Client: The target is a VPLPA-CTERM protein sorting domain-containing protein from Oxalobacteraceae.

Target sequence: MKKLFCAALLAASFASAAQAEVYNFSYTFGGNGLVIDGSMNGTLHGDLLDDISDVKINFNGNAFSGTLYQAAWNEQTNNWDNTLGAVVSTNAAKNNFVFVDASEPANFHNNYFYFTNNSSIGSEVFAVSYSRGDIALDNPANAHGGWSLAVSPVPEPAGGAMLLAGLGLMGVLARRRRM

Starting minibinder: DEDVEELEELVEAFAEVDDDSDETEELIDQIIEAASRIAKRNPGLARLYKQLVLGLEFLREQLRDFRADPSNRERYRRAKKAMLEILRDFIRRA

Computed backbone of the complex, before any changes:
């Protein structure tokens, strides 16, 4: 696995101008401390991800399954609209998305993660894990958690980079102990 | 507001019913209806109302799973507790 990271590192370096990168994201709910974390492919333009694909989400350790339905909230229709696509940003105030592990946005048998911003009521963040019975909501009346979206570290070869780092650390530790 | 007072009473009743009460699904339906009337008069609550409906339908399914298999009781209780806090937040905003 980590040797594949070195190959991905080189590919990402060469493709930084032309190809999608993997982004890691996380959100911790301020009200109950449950955590969303995951990754997605996308091309960052300014602070917005374009061409989002391969979205993977965990809520409180429960992975969403399959290809996720994605949409943005359309204020004109007061409904989710997948023709707009998810709007994902390094700036939480610009987020407008729902991801659902189903073919449609509103199904009570599904896991979903919802993050929008509304000038009237501020950010709303909502997540459900059906199989776990987990549900969480943040809004301006609750303490807000933190949103993080950052390019995934370019992986290093697991054997090579980890070995060199490990040998370096062990060498330093060994010298300190002998001193 | 008469709708807000009704919703408060429904949420209190919902909080107090036994886990396996036959009345729970009707209370969920009544809560959705009352919240709908509030949301129709307050466009700023439309999105939160949609999320409440999704959350309450999720809770309904957790209830049905609990009825079919009692080992799911704590899962249902956690979901109900979370929905009660969300419903109280909706009431505060209304």

Consultant: All structures and binding changes here are computed predictions, not measurements.

Client: Tell me if tyrosine in place of the binder's Gln51, with valine in place of Ala82, compromises binding.

Consultant: No, predicted binding is about the same. Position 51, on helix 3, still meets target Tyr114 and Phe126, and position 82, on helix 4, still meets target Ile135. The larger side chains find no new partners, and the start remains the running best.

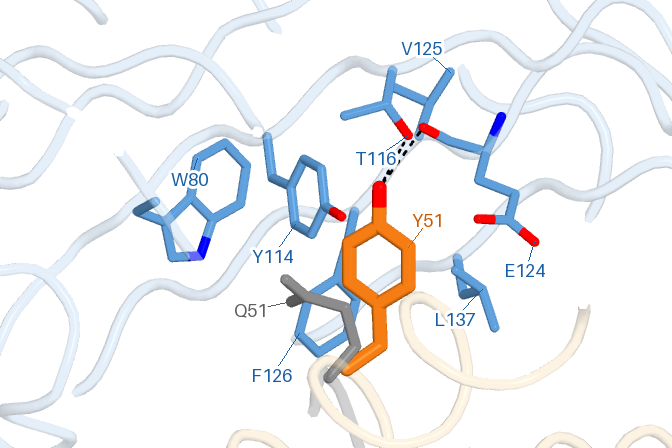
Tyrosine (orange) in place of Gln51 (gray), with target residues including Tyr114 and Phe126 in blue. Each close-up shows one of several predicted models, with close polar atoms joined by dashes; the discussion ignores those that don't recur across predictions.

Client: Describe the change in affinity with tyrosine in place of Arg75 and threonine in place of Ile86.

Consultant: Predicted affinity falls. On helix 4, Arg75 hydrogen-bonds to the backbone of target Ser131, while Ile86 rests against target Ile135 and Leu137. Smaller, polar threonine may suit that greasy patch poorly, but this mutant cannot be placed reliably, so its contacts are unknown.

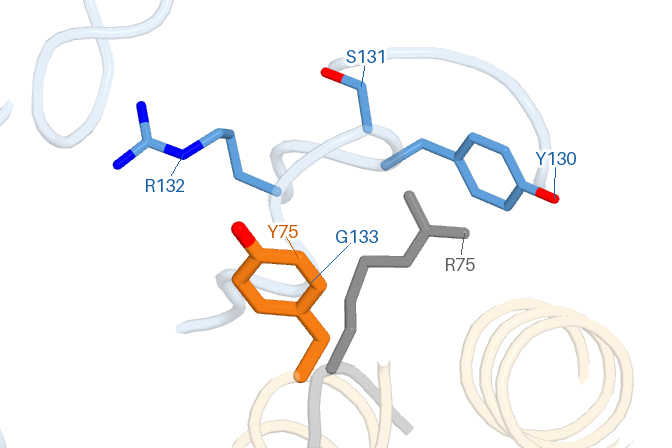
Tyrosine in place of Arg75, with target Ser131, Arg132 and Gly133.

Client: Is leucine in place of Arg47, with glycine in place of Glu61, a gain or a loss?

Consultant: A large predicted gain, making this the running best. On helix 3, Leu47 gives up arginine's salt bridge to target Glu124 but keeps touching Trp73, Tyr114 and Thr116. Glu61's side chain lies against target Phe108, His109 and Tyr130; Gly61 instead hydrogen-bonds to Tyr130 through its backbone. Losing that side chain may let the helix settle closer, though either edit could be responsible.

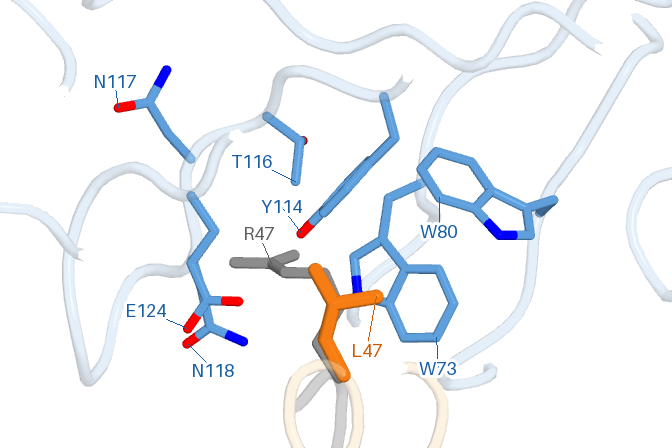
Leucine in place of Arg47, with target Trp73, Tyr114, Thr116 and Glu124.

Client: Is binding better with arginine in place of Ser36 and glutamate in place of Gly61, or not?

Consultant: It's predicted to be far worse. Position 36, on helix 2, has no lasting target contact either way. Glu61 regains its old neighbours but loses the backbone hydrogen bond to target Tyr130, suggesting that glycine matters.

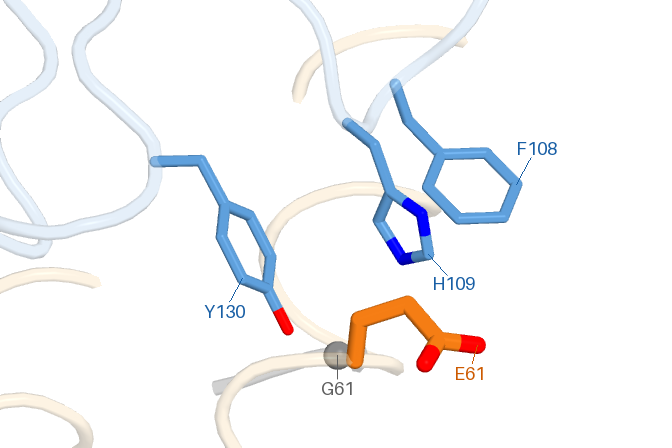
Glutamate in place of Gly61, with target Phe108, His109 and Tyr130.

Client: Which direction does binding move with valine in place of Leu54 and tyrosine in place of Gly61?

Consultant: Sharply downward, in the prediction. Leu54, on helix 3, reaches target Phe108, Tyr112 and Phe126, whereas shorter valine reaches only Phe108. Tyr61 keeps the backbone hydrogen bond and adds bulk against target His109 and Tyr130. Lost aromatic contact, crowding or both could explain the drop.

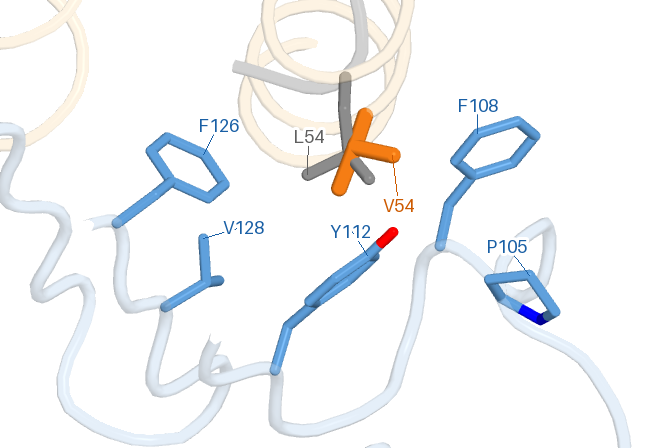
Valine in place of Leu54, with target Phe108, Tyr112 and Phe126.

Client: Tell me if alanine in place of Leu48, with phenylalanine in place of Gln51, compromises binding.

Consultant: It doesn't; it strengthens predicted binding, and this becomes the running best. Ala48 largely withdraws from target Glu124, which Phe51 now touches alongside Tyr114, Phe126 and Leu137. A nonpolar ring plausibly suits this mostly hydrophobic patch, but the earlier Tyr51 mutant brings no gain, so trimming position 48 may also count.

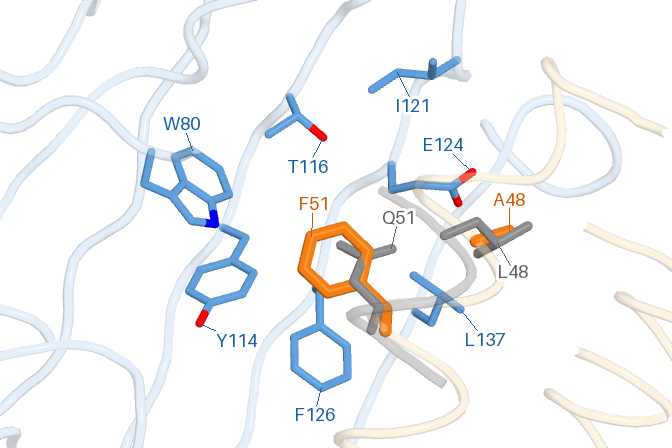
Phenylalanine in place of Gln51 and alanine in place of Leu48, with target Tyr114, Glu124 and Phe126.

Client: Describe the change in affinity with methionine in place of Leu54 and lysine in place of Arg60.

Consultant: Predicted affinity holds steady, so neither is kept. Leu54 now touches target Tyr114 and Phe126; flexible methionine adds Phe108 and Tyr112 without evident benefit. Position 60, on helix 3, stays out of the interface.

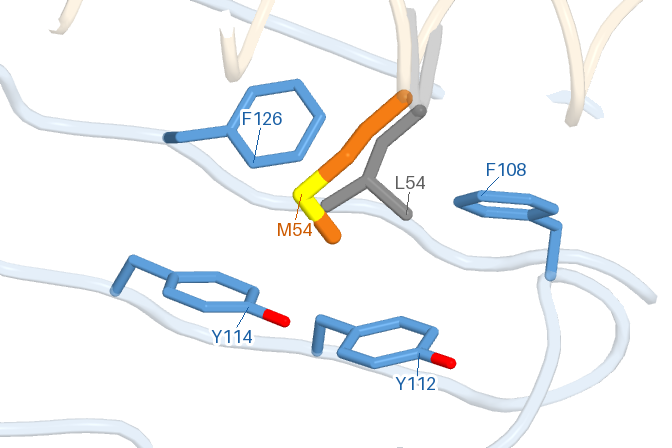
Methionine in place of Leu54, with target Phe108, Tyr112, Tyr114 and Phe126.

Client: Take glutamate in place of Lys40, methionine in place of Leu54, glycine in place of Ala82 and glutamine in place of Glu85. Gain or loss?

Consultant: A predicted gain, and all four enter the running best. Met54 adds target Tyr112, and Gln85, on helix 4, makes a new hydrogen bond to the backbone of target Gly31. Position 40, on helix 2, stays off the target, and position 82 still only grazes its Ile135. Binder Arg75 and Asp89 lose hydrogen bonds. No single edit can take the credit.

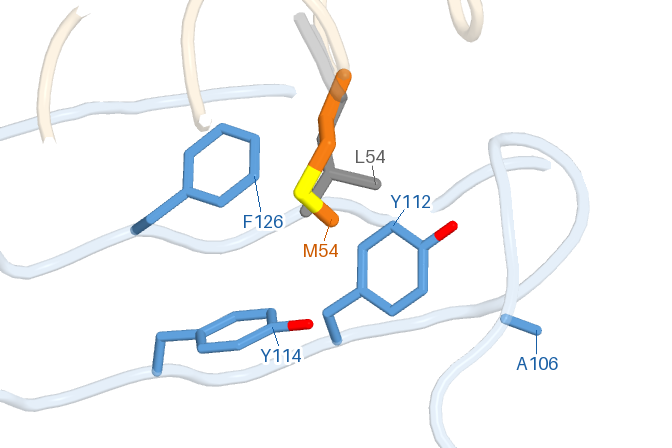
Methionine in place of Leu54, with target Tyr112, Tyr114 and Phe126.

Client: Is binding better with serine in place of Asp1, alanine in place of Glu2, proline in place of Thr24 and leucine in place of Arg67?

Consultant: No, it's modelled as worse. None of these positions holds the target, yet Gly61's hydrogen bond to target Tyr130 disappears as other contacts shift. Proline might disturb helix 2, but the contacts don't establish a cause.

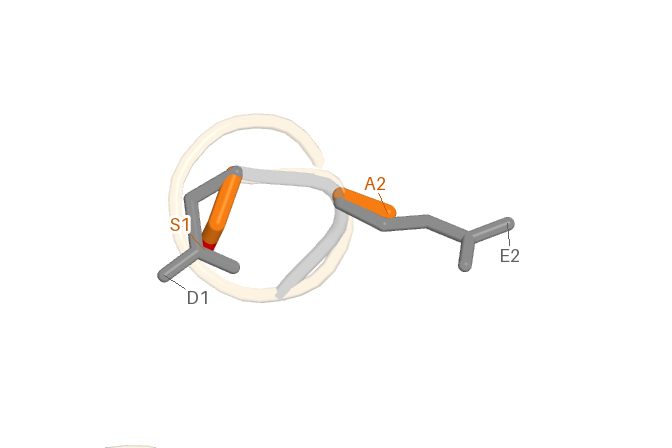
Serine in place of Asp1 and alanine in place of Glu2, old binder overlaid on the new pose, with no target residue nearby.

Client: Which direction does binding move with serine in place of Asp1 and valine in place of Gln85?

Consultant: Nowhere; the prediction stays flat. The binder's first residue remains uninvolved. Val85 touches target Gly31 without the hydrogen bond, so that bond seems dispensable.

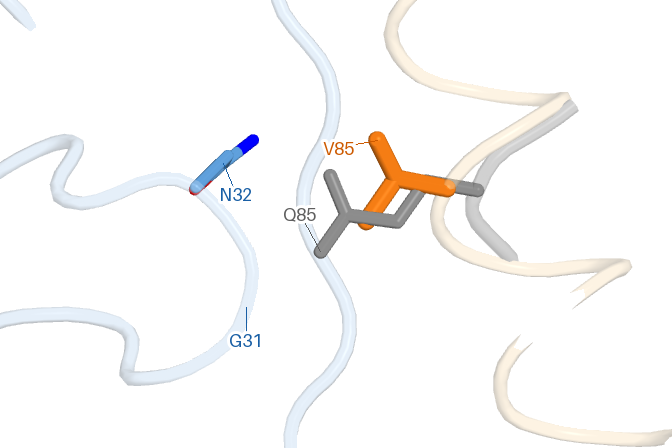
Valine in place of Gln85, with target Gly31 and Asn32.

Client: Tell me if tyrosine in place of Phe51, with glutamate in place of Gln85, compromises binding.

Consultant: No, predicted binding is intact, though no better. Tyr51 keeps the ring's contacts, adds target Trp80 and hydrogen-bonds to Thr116. Glu85 leaves target Gly31 and just brushes Asn32. These effects may be small or may cancel, and the running best stands.

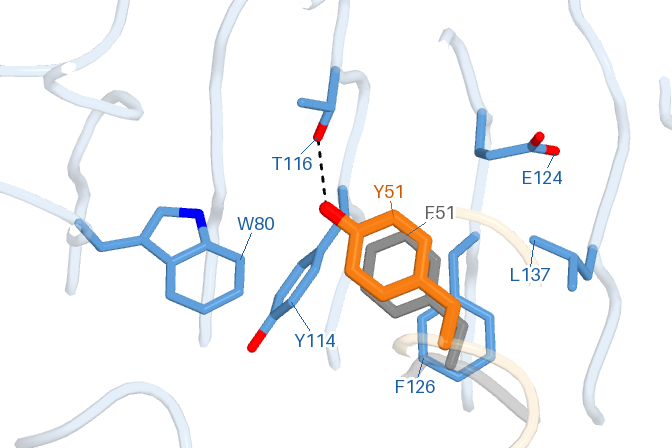
Tyrosine in place of Phe51, with target Trp80, Tyr114, Thr116 and Phe126.

Client: Describe the change in affinity with tryptophan in place of Phe58 and tyrosine in place of Arg93.

Consultant: Predicted affinity falls steeply. Phe58, on helix 3, nestles against target Val128, Tyr130, Gly133 and Ile135; tryptophan also reaches Ser129 and Asp134 but may be too bulky. On helix 4, Tyr93 hydrogen-bonds to target Asn139 but forfeits arginine's salt bridge to Glu124. Either edit could be costly.

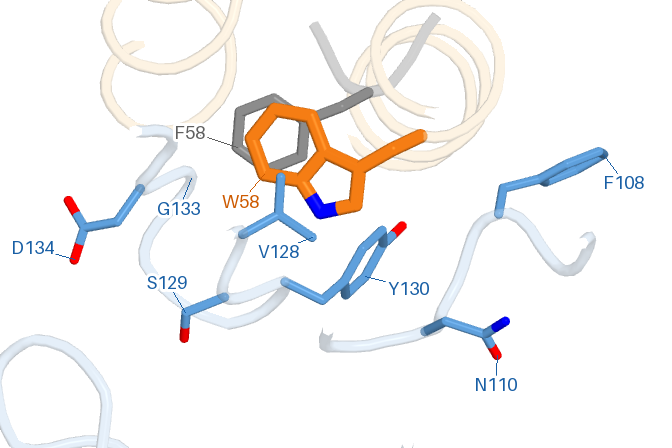
Tryptophan in place of Phe58, with target Val128, Tyr130 and Gly133.

Client: Take arginine in place of Ala46, proline in place of Ala48, lysine in place of Phe51 and phenylalanine in place of Gln62. Gain or loss?

Consultant: A heavy predicted loss. Arg46 and Pro48 lose the alanines' faint contacts, and proline may distort helix 3. Lys51 hydrogen-bonds to target Tyr114 but abandons Phe126, bringing charge to a largely nonpolar patch. Phe62 spreads over more of the target but loses glutamine's hydrogen bond to the Tyr130 backbone. The blame can't be apportioned.

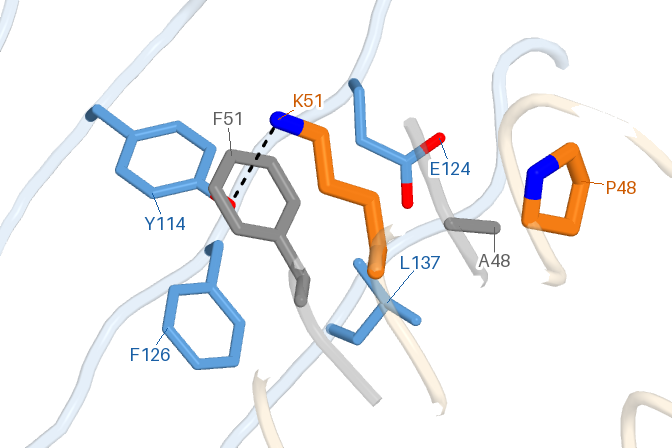
Lysine in place of Phe51 and proline in place of Ala48, with target Tyr114, Glu124, Phe126 and Leu137.

Client: Is binding better with glutamate in place of Ile32 and arginine in place of Ser36, or not?

Consultant: Not better; the prediction is unchanged. Neither helix 2 position engages the target before or after. Arg36 looks harmless here, which points to Glu61 as the problem in their earlier pairing.

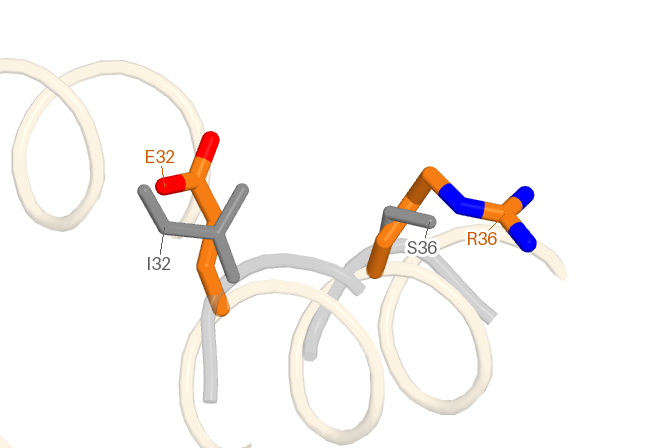
Glutamate in place of Ile32 and arginine in place of Ser36, with no target residue close enough to show.

Client: Which direction does binding move with valine in place of Gly61, histidine in place of Arg75, valine in place of Met83 and serine in place of Gln85?

Consultant: Downward, as modelled. Val61 leans on target His109 and Tyr130 but lacks the backbone hydrogen bond. On helix 4, His75 keeps target Arg132, Val83 meets target Ile135 more fully, and Ser85 nearly leaves target Gly31. Position 61 is again a suspect, though not isolated.

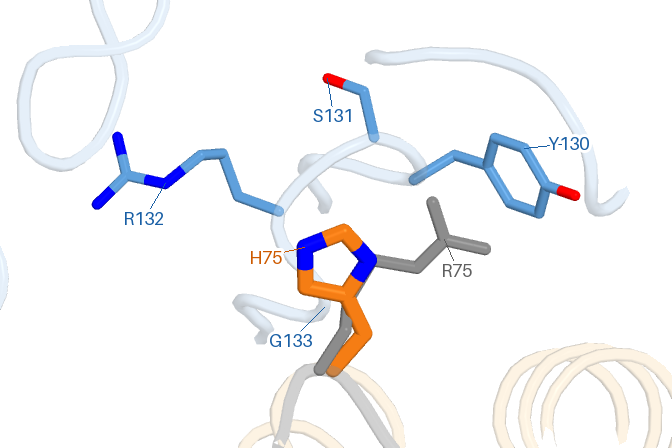
Histidine in place of Arg75, with target Ser131, Arg132 and Gly133.

Client: Which design is best overall?

Consultant: The one carrying Glu40, Leu47, Ala48, Phe51, Met54, Gly61, Gly82 and Gln85, predicted to bind far better than the start.

Its sequence: DEDVEELEELVEAFAEVDDDSDETEELIDQIIEAASRIAERNPGLALAYKFLVMGLEFLRGQLRDFRADPSNRERYRRAKKGMLQILRDFIRRA

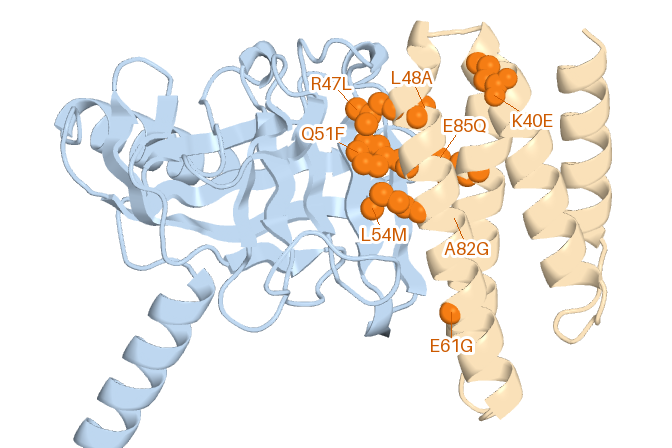
The final complex, target pale blue and binder pale orange, with side chains that differ from the start as orange spheres.

Client: What does this target want from a binder?

Consultant: The predictions favor a hydrophobic face on helix 3, laid across the target's strands: Leu47 by target Thr116 and Ile121, an aromatic ring at 51 and leucine or methionine at 54 over target Tyr114 and Phe126, and Phe58 by target Val128 and Ile135. Tiny Gly61 and polar Gln62 and Asp65 hydrogen-bond to target Tyr130. From helix 4, Ile86 covers target Ile135 and Leu137, while Arg78 and Arg93 pair with target Asp134 and Glu124.

They disfavor mutants with a side chain at 61, valine at 54, tryptophan at 58, lysine at 51 or proline in a helix, though each comes with other edits. Extra contacts alone don't guarantee stronger predicted binding.